The target here is a helix-hairpin-helix domain-containing protein from a Gammaproteobacteria bacterium, and the binder is a nanobody, a single antibody domain that reaches its target through three loops: CDR1, CDR2 and CDR3. Everything said below about structures and effects is a likely but unverified prediction from a structural model, not a measurement. Residue numbers simply count along each chain as shown, and do not follow an antibody numbering scheme.

Target: MKLISQSAVLATFLFSATLNASPVNINTASASDIAKSLSGIGMSKAQQVVKYRQKNGNFQNAADIVLVKGIGSSTYEKNKADILIK

Starting design: QVQLVESGGGVVQPGRSLRLSCAASGSLDGLIKIGWYRQAPGKQRELVASIIVELSSINYADSVKGRFTISRDNSKNTMYLQMNSLKPEDTAVYYCYATLRDAALGPDSDPILYWGQGTQVTVSS

Computed backbone of the complex, before any changes:
């Protein structure tokens, strides 16, 4: 059906367009902003990101987010384009 | 449980090279990150180079990019830091470090950080 094809195309383009939003800086952003910006990172995990940087200092590498409790390599990989440290 | 032993430090002239080694003993189950920090007199400890193991993600401090190379030999549980074109500002105690999690708990456990004793690198005329 043409309507189903057009809806699928629009959904695909909307995903692509939403990836044009500004990424989040994990050294400065609030837990709320981190949770809104990163997939698979809800408020609880975002609070752990903020707690980690308060205890250990700013992240020196975006991949270091995997050191945060509850965040592993697969979550990093799906978000890596959106994780900024500067 | 994990012990880290550095070697290869010494006194060298500017422009010369050194290779640091870090041998790990004990269980490396749950290894997340391995790397090098350095501390110069009167300064805070700073990251030099690191590897996030599962991601094969390597990071360098801007001050050492293009001069230093971190590498790893899994068969020997040894990490290396090749330091080329050394400058006086590279003078510091170099520490290797490793971060592990409990393998059974995975991401839900807090990581544990292990440090070596440090090896002195002095770059002087």
């Amino acid at each position: 059906m043409k309507l189903i094809s057009q809806s699928a195309v629009l959904a695909t383009f909307l995903f692509s367009a939403t990836l044009n939003a500004s990424p989040v800086n994990i050294n400065t952003a609030s837990a709320s902003d981190i949770a809104k910006s990163l997939s698979g990172i809800g408020m609880s995990k975002a609070q752990q990101v903020v707690k980690y940087r308060q205890k250990n200092g700013n992240f020196q590498n975006a991949a270091d987010i995997v050191l945060v409790k509850g965040i592993g390599s697969s979550t990093y990989e799906k978000n890596k384009a959106d994780i900024l440290i500067k | 449980q994990v012990q880290l032993v550095e070697s290869g430090g010494g006194v060298v002239q500017p422009g010369r090279s050194l290779r640091l080694s870090c041998a790990a003993s004990g269980s490396l189950d749950g290894l997340i990150k391995i790397g090098w920090y350095r501390q110069a007199p009167g300064k805070q400890r700073e990251l030099v180079a690191s590897i996030i193991v599962e991601l094969s993600s390597i990071n360098y401090a801007d001050s050492v990019k293009g001069r230093f190379t971190i590498s790893r030999d899994n068969s020997k549980n040894t990490m290396y830091l090749q330091m080329n074109s050394l400058k006086p500002e590279d003078t510091a105690v170099y520490y290797c470090y490793a971060t592990l999690r409990d393998a059974a708990l995975g991401p839900d456990s807090d990581p544990i950080l292990y440090w070596g004793q440090g090896t002195q690198v002095t770059v002087s005329s």

How does the starting design sit? In the model, it covers a patch built from two helical stretches of the target and the loops beside them. From CDR1, the binder's Ile32 rests on the target's Leu67, while Lys33 touches Leu67 and forms a salt bridge with the target's Asp64. From CDR2, Ile52 lies against Ala63 and Val66, Glu54 hydrogen-bonds to Ser73, Leu55 nestles among Ser73, Tyr76 and Glu77, and Asn59 touches Asn61. From CDR3, Thr99 meets Leu67, Arg101 hydrogen-bonds to the backbone of Val66, Leu67 and Val68, and Pro107 makes a backbone-to-backbone hydrogen bond with Gly70. This design is the first reference. Each candidate below alters the current reference, and replaces it only if it is predicted to bind better.

Begin in CDR2, with I52S. The binder's Ile52 lies against the target's Ala63 and Val66, and the change puts a small, polar serine there. Does it hurt or help binding? Hurts, and by a large margin, according to the prediction. The model no longer settles on a trustworthy placement for the binder, so there are no new contacts to read. A likely reason is that serine offers too little greasy surface to two nonpolar neighbors. The reference stays as it was.

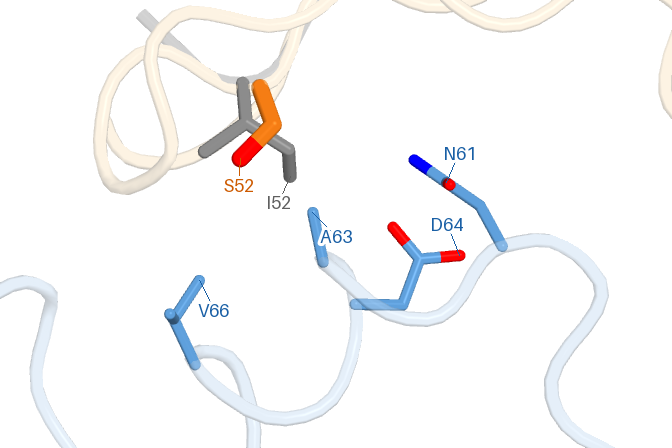
The change I52S laid onto the earlier design's pose, with the old side chain in gray, the new one in orange and the target's Asn61, Ala63, Asp64 and Val66 in blue. Here and below, any dashes link polar atoms that lie close in one sampled model; the text follows the consensus of the predictions, so the two can differ.

Next, L55R. Leu55, also in CDR2, sits against the target's Ser73, Tyr76 and Glu77, and arginine would bring length and a positive charge. How would you characterize the outcome? Severely impaired binding, as modelled. Again no reliable pose emerges. Glu77 might look like a partner for arginine, but the loss of leucine's compact, nonpolar contact probably costs more. The reference is unchanged.

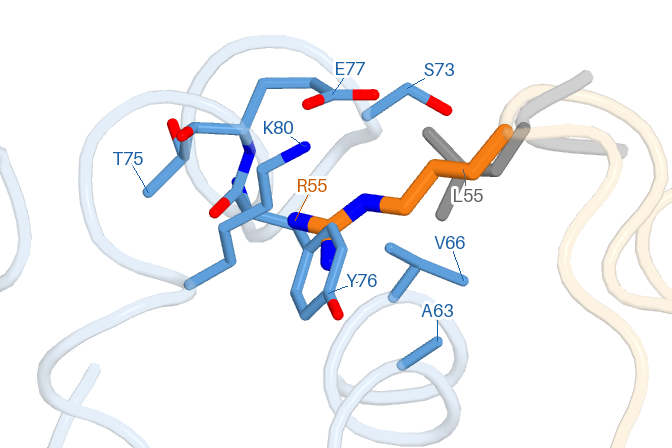
The change L55R laid onto the earlier design's pose, with the target's Ala63, Val66, Ser73, Thr75, Tyr76, Glu77 and Lys80.

Now move to CDR3 and P111K. The binder's Pro111 only grazes the target's Leu67, so there seems to be room for something longer. Does the change affect how the binder binds? It seems to: binding is predicted to weaken. Yet Lys111 does gain contacts, packing on Leu67 and hydrogen-bonding to its backbone, and the binder's Asp110 picks up a salt bridge with the target's Lys69. In exchange, Arg101 loses its own hydrogen bond to the backbone of Leu67. Perhaps the two positive side chains compete for the same spot. The reference keeps its proline.

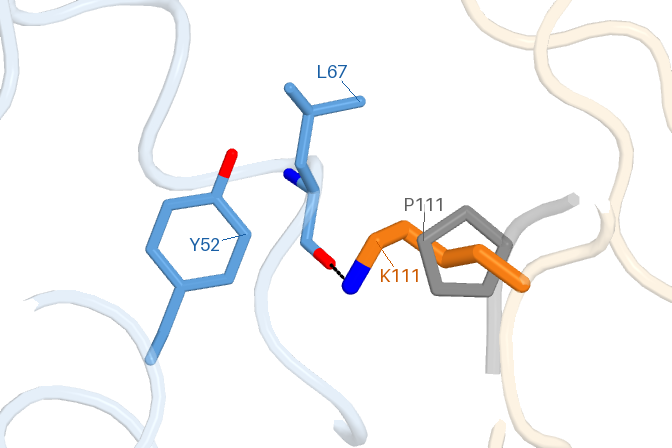
The change P111K, with the target's Tyr52 and Leu67.

What if Leu55 stays greasy but grows? The candidate is L55F, which swaps the leucine resting on the target's Ser73, Tyr76 and Glu77 for an aromatic ring. Would you say it helps or hurts? Hurts, the model predicts. Phe55 keeps all three contacts and adds Val66, and the binder's Asn59 gains a hydrogen bond to the backbone of Gln60, but Glu54 no longer packs on Ser73. The larger ring may simply fit less comfortably than leucine, though the contacts alone do not settle it. The reference stands.

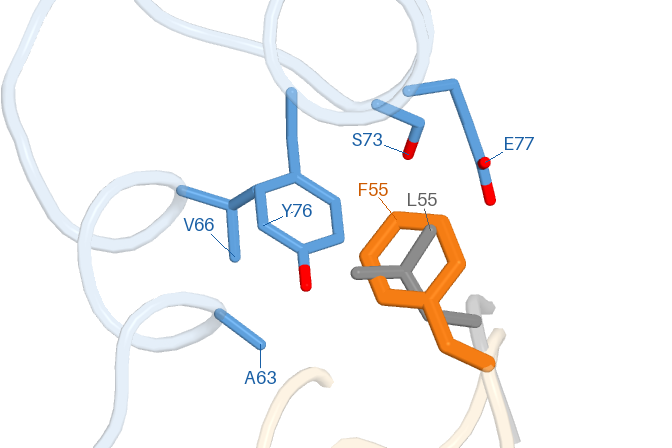
The change L55F, with the target's Ala63, Val66, Ser73, Tyr76 and Glu77.

Consider T99Y, in CDR3. Thr99 is a small residue touching the target's Leu67, and tyrosine would place a broad aromatic ring there. What is the outcome? Improved binding, by prediction. Tyr99 still packs on Leu67, and the binder's Pro111, which had only grazed that leucine, now packs on it too. A large aromatic side chain plausibly covers a nonpolar residue better than threonine does. This candidate becomes the reference, so T99Y is carried forward.

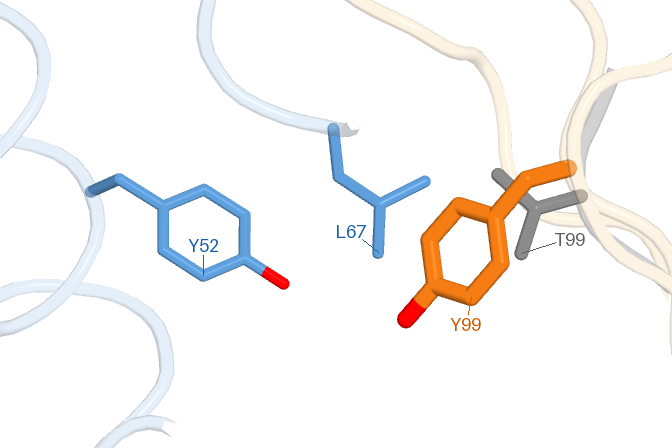
The change T99Y, with the target's Tyr52 and Leu67.

Two changes arrive together in L55D/D108G. Leu55 holds its place against the target's Ser73, Tyr76 and Glu77, while Asp108, in CDR3, just brushes Lys69 and Gly70. Does the pair affect binding? It seems to: binding is expected to weaken greatly, with no dependable pose left. An acidic side chain next to the target's Glu77 would be expected to meet like charge, and it also gives up leucine's nonpolar surface. Still, the two changes are not tested separately here, so the blame cannot be divided. The reference remains the T99Y design.

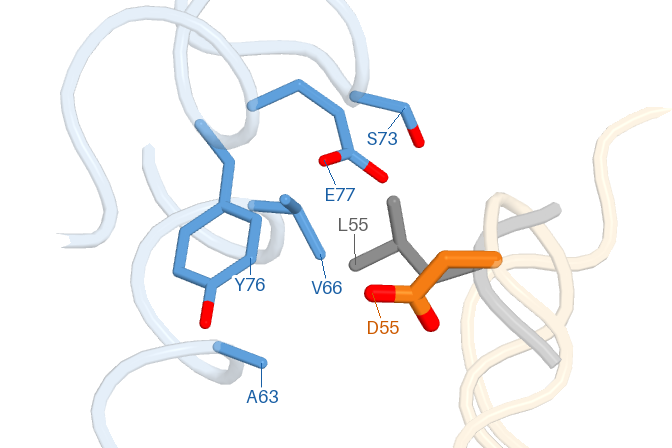
The change L55D, from the L55D/D108G candidate, laid onto the earlier design's pose with the target's Ala63, Val66, Ser73, Tyr76 and Glu77.

With Tyr99 in place, does L55F deserve a second look? Leu55 has the same neighbors as before: the target's Ser73, Tyr76 and Glu77. Does the change now help or hurt? Hurts, and the predicted loss is large this time. Phe55 again reaches Val66 as well as the original three residues, and Glu54 again stops packing on Ser73. More contact does not translate into better predicted binding, which fits the idea that the ring is too bulky here. Leucine stays in the reference.

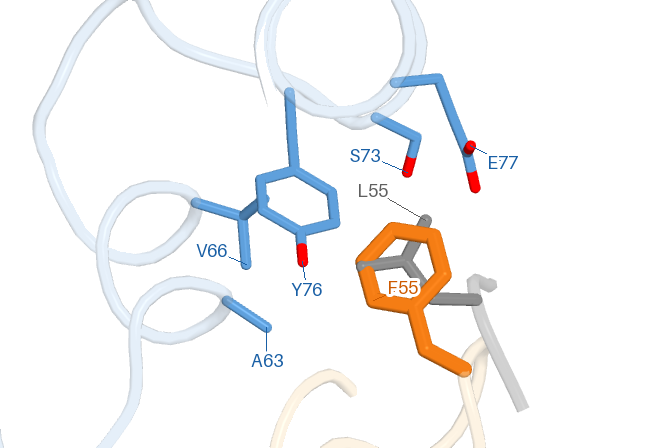
The change L55F tried on the reference carrying T99Y, with the target's Ala63, Val66, Ser73, Tyr76 and Glu77.

Turn to D108E, which lengthens an acidic side chain while keeping its charge. Asp108 lies at the edge of the interface, scarcely meeting the target's Lys69 and Gly70. How would you describe the result? Essentially unchanged binding, in the model's estimate. Glu108 meets the same two residues just as lightly. A side chain with so little contact probably has little influence. The reference is not replaced.

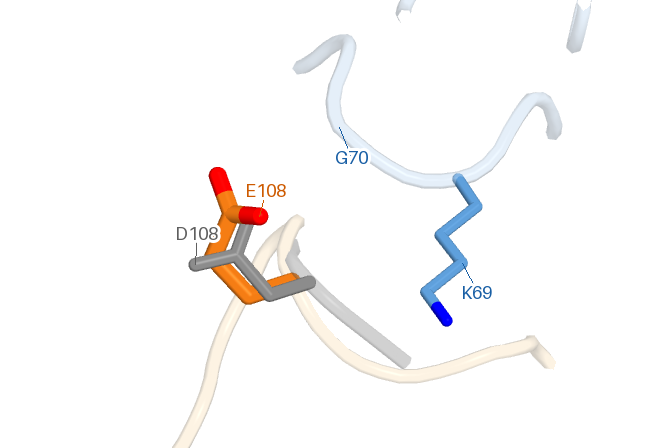
The change D108E, with the target's Lys69 and Gly70.

P107V touches a more involved position. The binder's Pro107, in CDR3, packs on the target's Gly70 and shares a backbone-to-backbone hydrogen bond with it. Does valine alter the binding? It seems to: binding is predicted to improve. Val107 keeps both the packing and the backbone bond, so the contacts themselves do not show where the gain comes from. What can be said is that this spot accepts another nonpolar side chain without losing its link to Gly70. P107V joins T99Y in the reference.

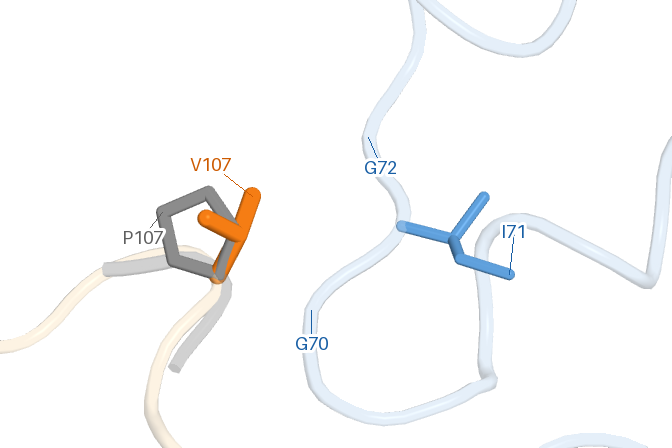
The change P107V, with the target's Gly70, Ile71 and Gly72.

Back to position 111, where Pro111 now packs on the target's Leu67. The candidate P111G removes the side chain altogether. Help or hurt? Hurts, heavily, by prediction. Gly111 keeps no lasting contact with the target, and the binder's Asp110 stops packing on Lys69. Arg101 does gain a hydrogen bond to the backbone of Leu67, but that does not make up the difference. Glycine has no side chain to cover Leu67, and its flexibility may also loosen the loop. Proline stays.

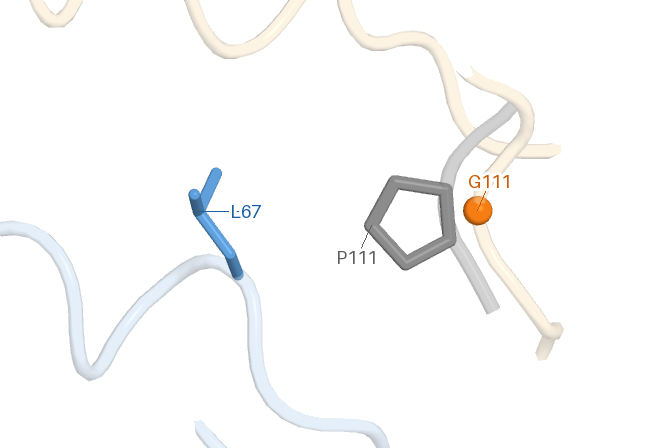
The change P111G, with the target's Leu67.

If an empty position is poor, what about a fuller, greasy one? P111I replaces the proline on Leu67 with a larger nonpolar residue. The outcome? Impaired binding, the model suggests. Ile111 still packs on Leu67, and Asp110 exchanges its packing on the target's Lys69 for a salt bridge with the same residue. Nothing in these contacts looks like a loss, so they leave the result unexplained. The reference is kept.

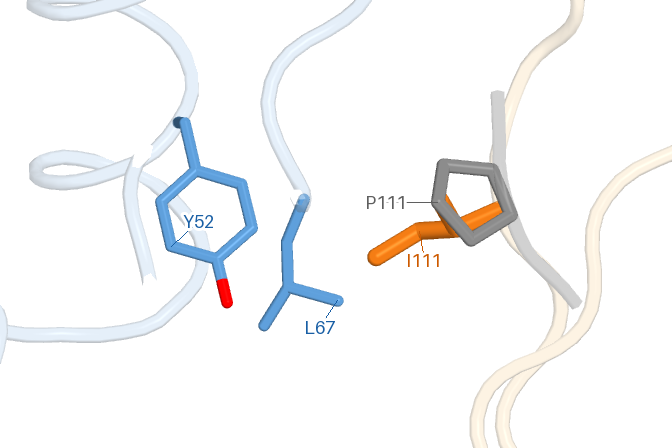
The change P111I, with the target's Tyr52 and Leu67.

L55S asks whether a small polar residue can stand in for Leu55 against the target's Ser73, Tyr76 and Glu77. Does it affect binding? It seems to: binding is predicted to weaken strongly. Ser55 merely skims Glu77, and nearby Ile52 no longer packs on Ala63. Serine is probably too short and too polar to fill the space leucine occupies. The reference does not move.

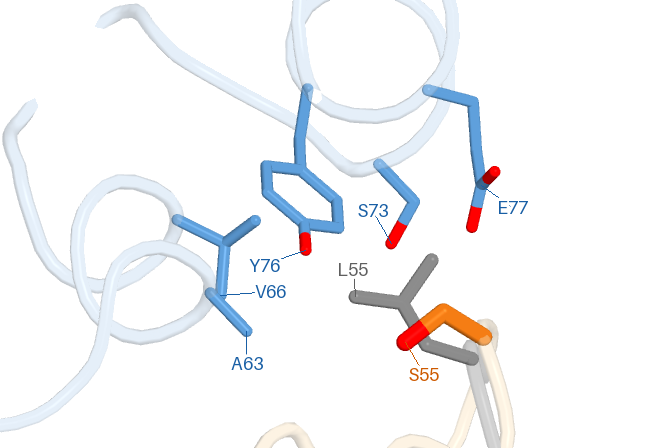
The change L55S, with the target's Ala63, Val66, Ser73, Tyr76 and Glu77.

D108N keeps the size of Asp108 but removes its negative charge. In the current reference this residue only skirts the target's Lys69. Does the change help or hurt? Neither, as far as the model can tell. Asn108 skirts Lys69 in the same way, which suggests that charge here matters little when contact is this slight. The reference carries on with aspartate.

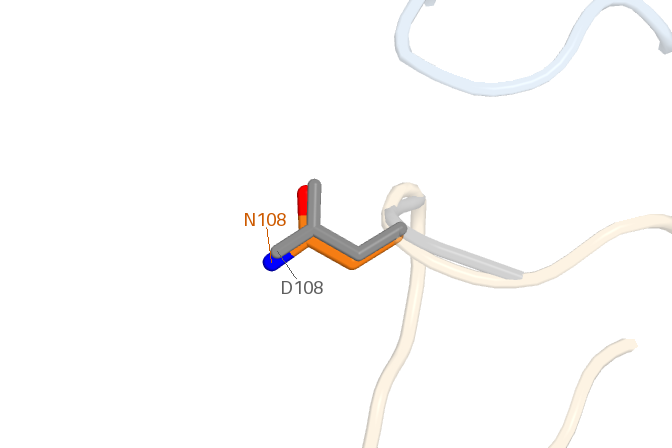
The change D108N, with no target residue close enough to be drawn.

Another pair follows, I52R/E54K. Ile52 rests on the target's Ala63 and Val66, while Glu54 packs on Ser73 and hydrogen-bonds to it. Both would become long and positively charged. How does binding fare? Badly impaired, by prediction, with no placement the model can stand behind. Arginine is a poor match for the nonpolar surface beneath Ile52, in keeping with the outcome of I52S, but the share owed to E54K cannot be separated. The reference is retained.

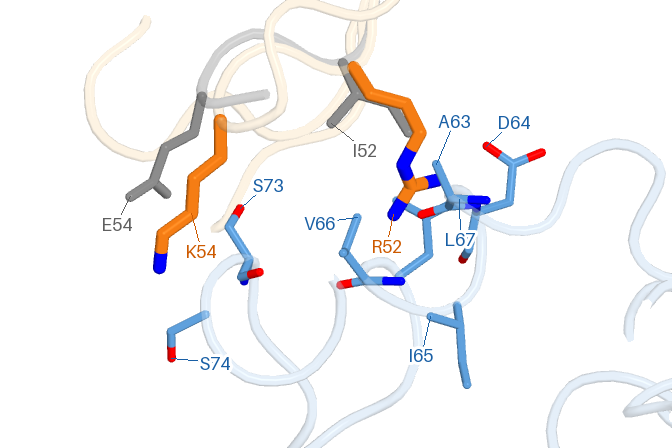
The changes I52R and E54K laid onto the earlier design's pose, with the target's Ala63, Asp64, Ile65, Val66, Leu67, Ser73 and Ser74.

Can arginine succeed at position 111, where Pro111 packs on the target's Leu67? That is P111R. Does it change binding? It seems to: binding is predicted to weaken. On paper the new contacts are rich: Arg111 packs on Leu67 and hydrogen-bonds to the backbone of Val66, Leu67, Val68 and Ile71, Val107 packs on Ile71, and Asp110 forms a salt bridge with Lys69. But Arg101 loses its hydrogen bonds to the backbone of Val66 and Val68. As with lysine, the newcomer seems to displace an existing partner more than add to it. Proline remains in the reference.

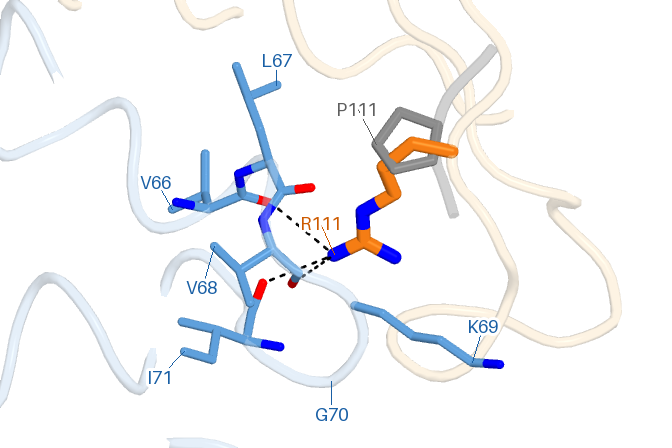
The change P111R, with the target's Val66, Leu67, Val68, Lys69, Gly70 and Ile71.

The reference now holds both Tyr99 and Val107, so L55F can be asked once more. Leu55 still packs on the target's Ser73, Tyr76 and Glu77. Does phenylalanine help or hurt in this setting? Hurts, by prediction. Phe55 once more adds Val66 to its neighbors, and this time no other contact is lost. The earlier slip of Glu54 is therefore not needed to explain the penalty, and a poorer fit of the larger ring remains a reasonable guess. Leucine is kept.

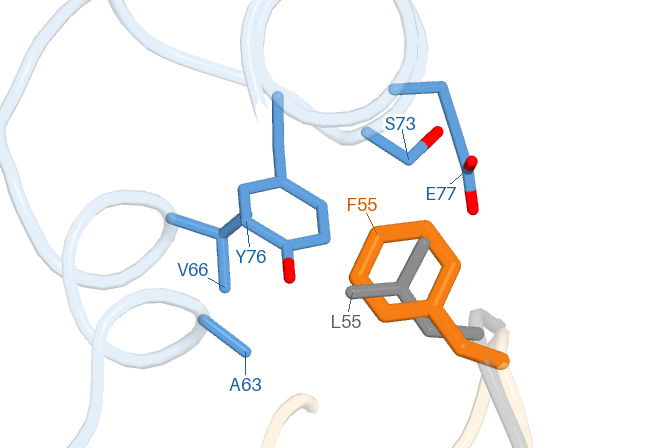
The change L55F tried on the reference carrying T99Y and P107V, with the target's Ala63, Val66, Ser73, Tyr76 and Glu77.

E54W tests Glu54 alone. The glutamate packs on the target's Ser73 and hydrogen-bonds to it, and tryptophan would trade that charge for a big aromatic surface. The outcome? Impaired binding, as computed. Trp54 hardly contacts Ser73 and the hydrogen bond is gone. A polar serine is likely better served by a side chain that can bond with it. Glu54 stays in the reference.

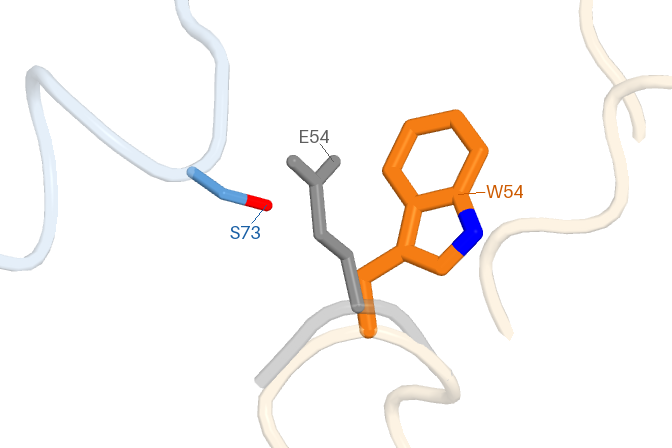
The change E54W, with the target's Ser73.

N59W/S109T pairs a large change with a subtle one. Asn59, at the far end of CDR2, packs on the target's Asn61, and Ser109, in CDR3, lies at the fringe near Lys69. Does the pair affect binding? It seems to: binding is predicted to improve. Trp59 packs on both Gln60 and Asn61 and hydrogen-bonds to the backbone of Gln60, Thr109 stays at the fringe, and Val107 now packs on Ile71. Tryptophan's broad surface and its ability to hydrogen-bond are the likelier source, but the two changes are never separated. Both enter the reference.

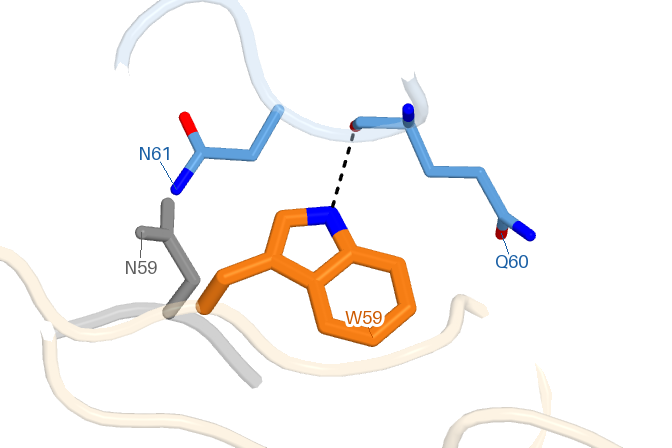
The change N59W, from the N59W/S109T candidate, with the target's Gln60 and Asn61.

Then there is S57D, between those CDR2 positions. Ser57 comes near the target's Asn61 and Ala63 without really engaging either. Does an aspartate help or hurt? Helps, the model predicts. Asp57 hydrogen-bonds to Asn61 and packs on Ala63. The slightly longer, charged side chain probably gives the polar asparagine a partner that serine did not. The change is carried forward.

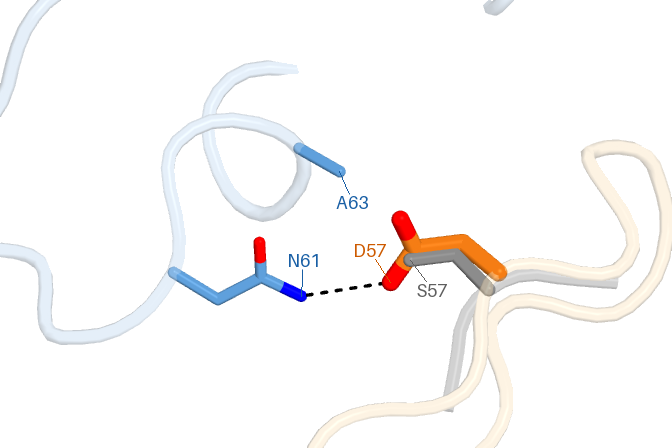
The change S57D, with the target's Asn61 and Ala63.

That candidate is the overall best. It differs from the starting design by S57D/N59W/T99Y/P107V/S109T, and its binding is predicted to be far better than the starting design's, with a pose the model holds with confidence.

Final design: QVQLVESGGGVVQPGRSLRLSCAASGSLDGLIKIGWYRQAPGKQRELVASIIVELSDIWYADSVKGRFTISRDNSKNTMYLQMNSLKPEDTAVYYCYAYLRDAALGVDTDPILYWGQGTQVTVSS

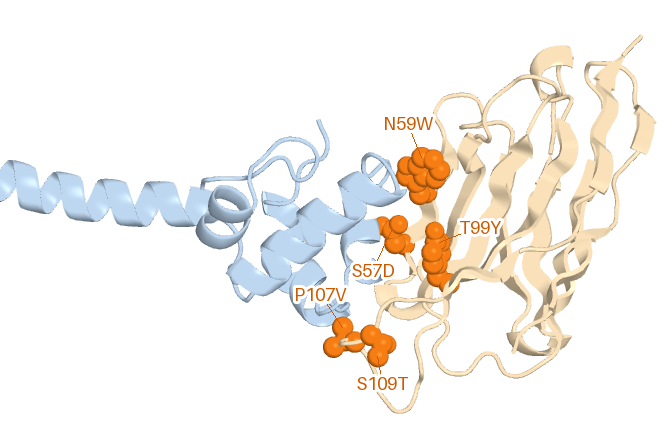
The whole final complex, with the target in pale blue, the binder in pale orange and the side chains that differ from the start as orange spheres.

So what does this target want from a binder? The predictions favor a nonpolar core with polar contacts around it. At position 52, keep isoleucine against the target's Ala63 and Val66: serine fails, and arginine fails in company with another change. At position 55, keep leucine beside Ser73, Tyr76 and Glu77. Serine and arginine do much worse, aspartate does too in a paired candidate, and phenylalanine loses every time despite its extra contact.

Around that core, position 54 favors glutamate, which can hydrogen-bond to Ser73, over tryptophan. Position 57 favors aspartate, which bonds to Asn61. Position 59 appears to suit tryptophan, spread over Gln60 and Asn61, although that rests on a candidate that also changed position 109.

In CDR3, position 99 favors a large aromatic residue on Leu67. Position 107 favors valine over proline, with the backbone bond to Gly70 kept either way. Position 111 favors proline: glycine leaves Leu67 uncovered, isoleucine loses for no visible reason, and lysine or arginine disturbs the hydrogen bonds of Arg101. Position 108 tolerates glutamate or asparagine with little effect. Ile32, Lys33 and Arg101 are never varied, so their contacts with Leu67, with Asp64 and with the backbone around Val66 to Val68 look useful but remain untested.

What should be avoided, then, is polar or charged replacement of the buried nonpolar residues, and the assumption that more contacts mean better binding. Several candidates here gain contacts and are still predicted to bind less well.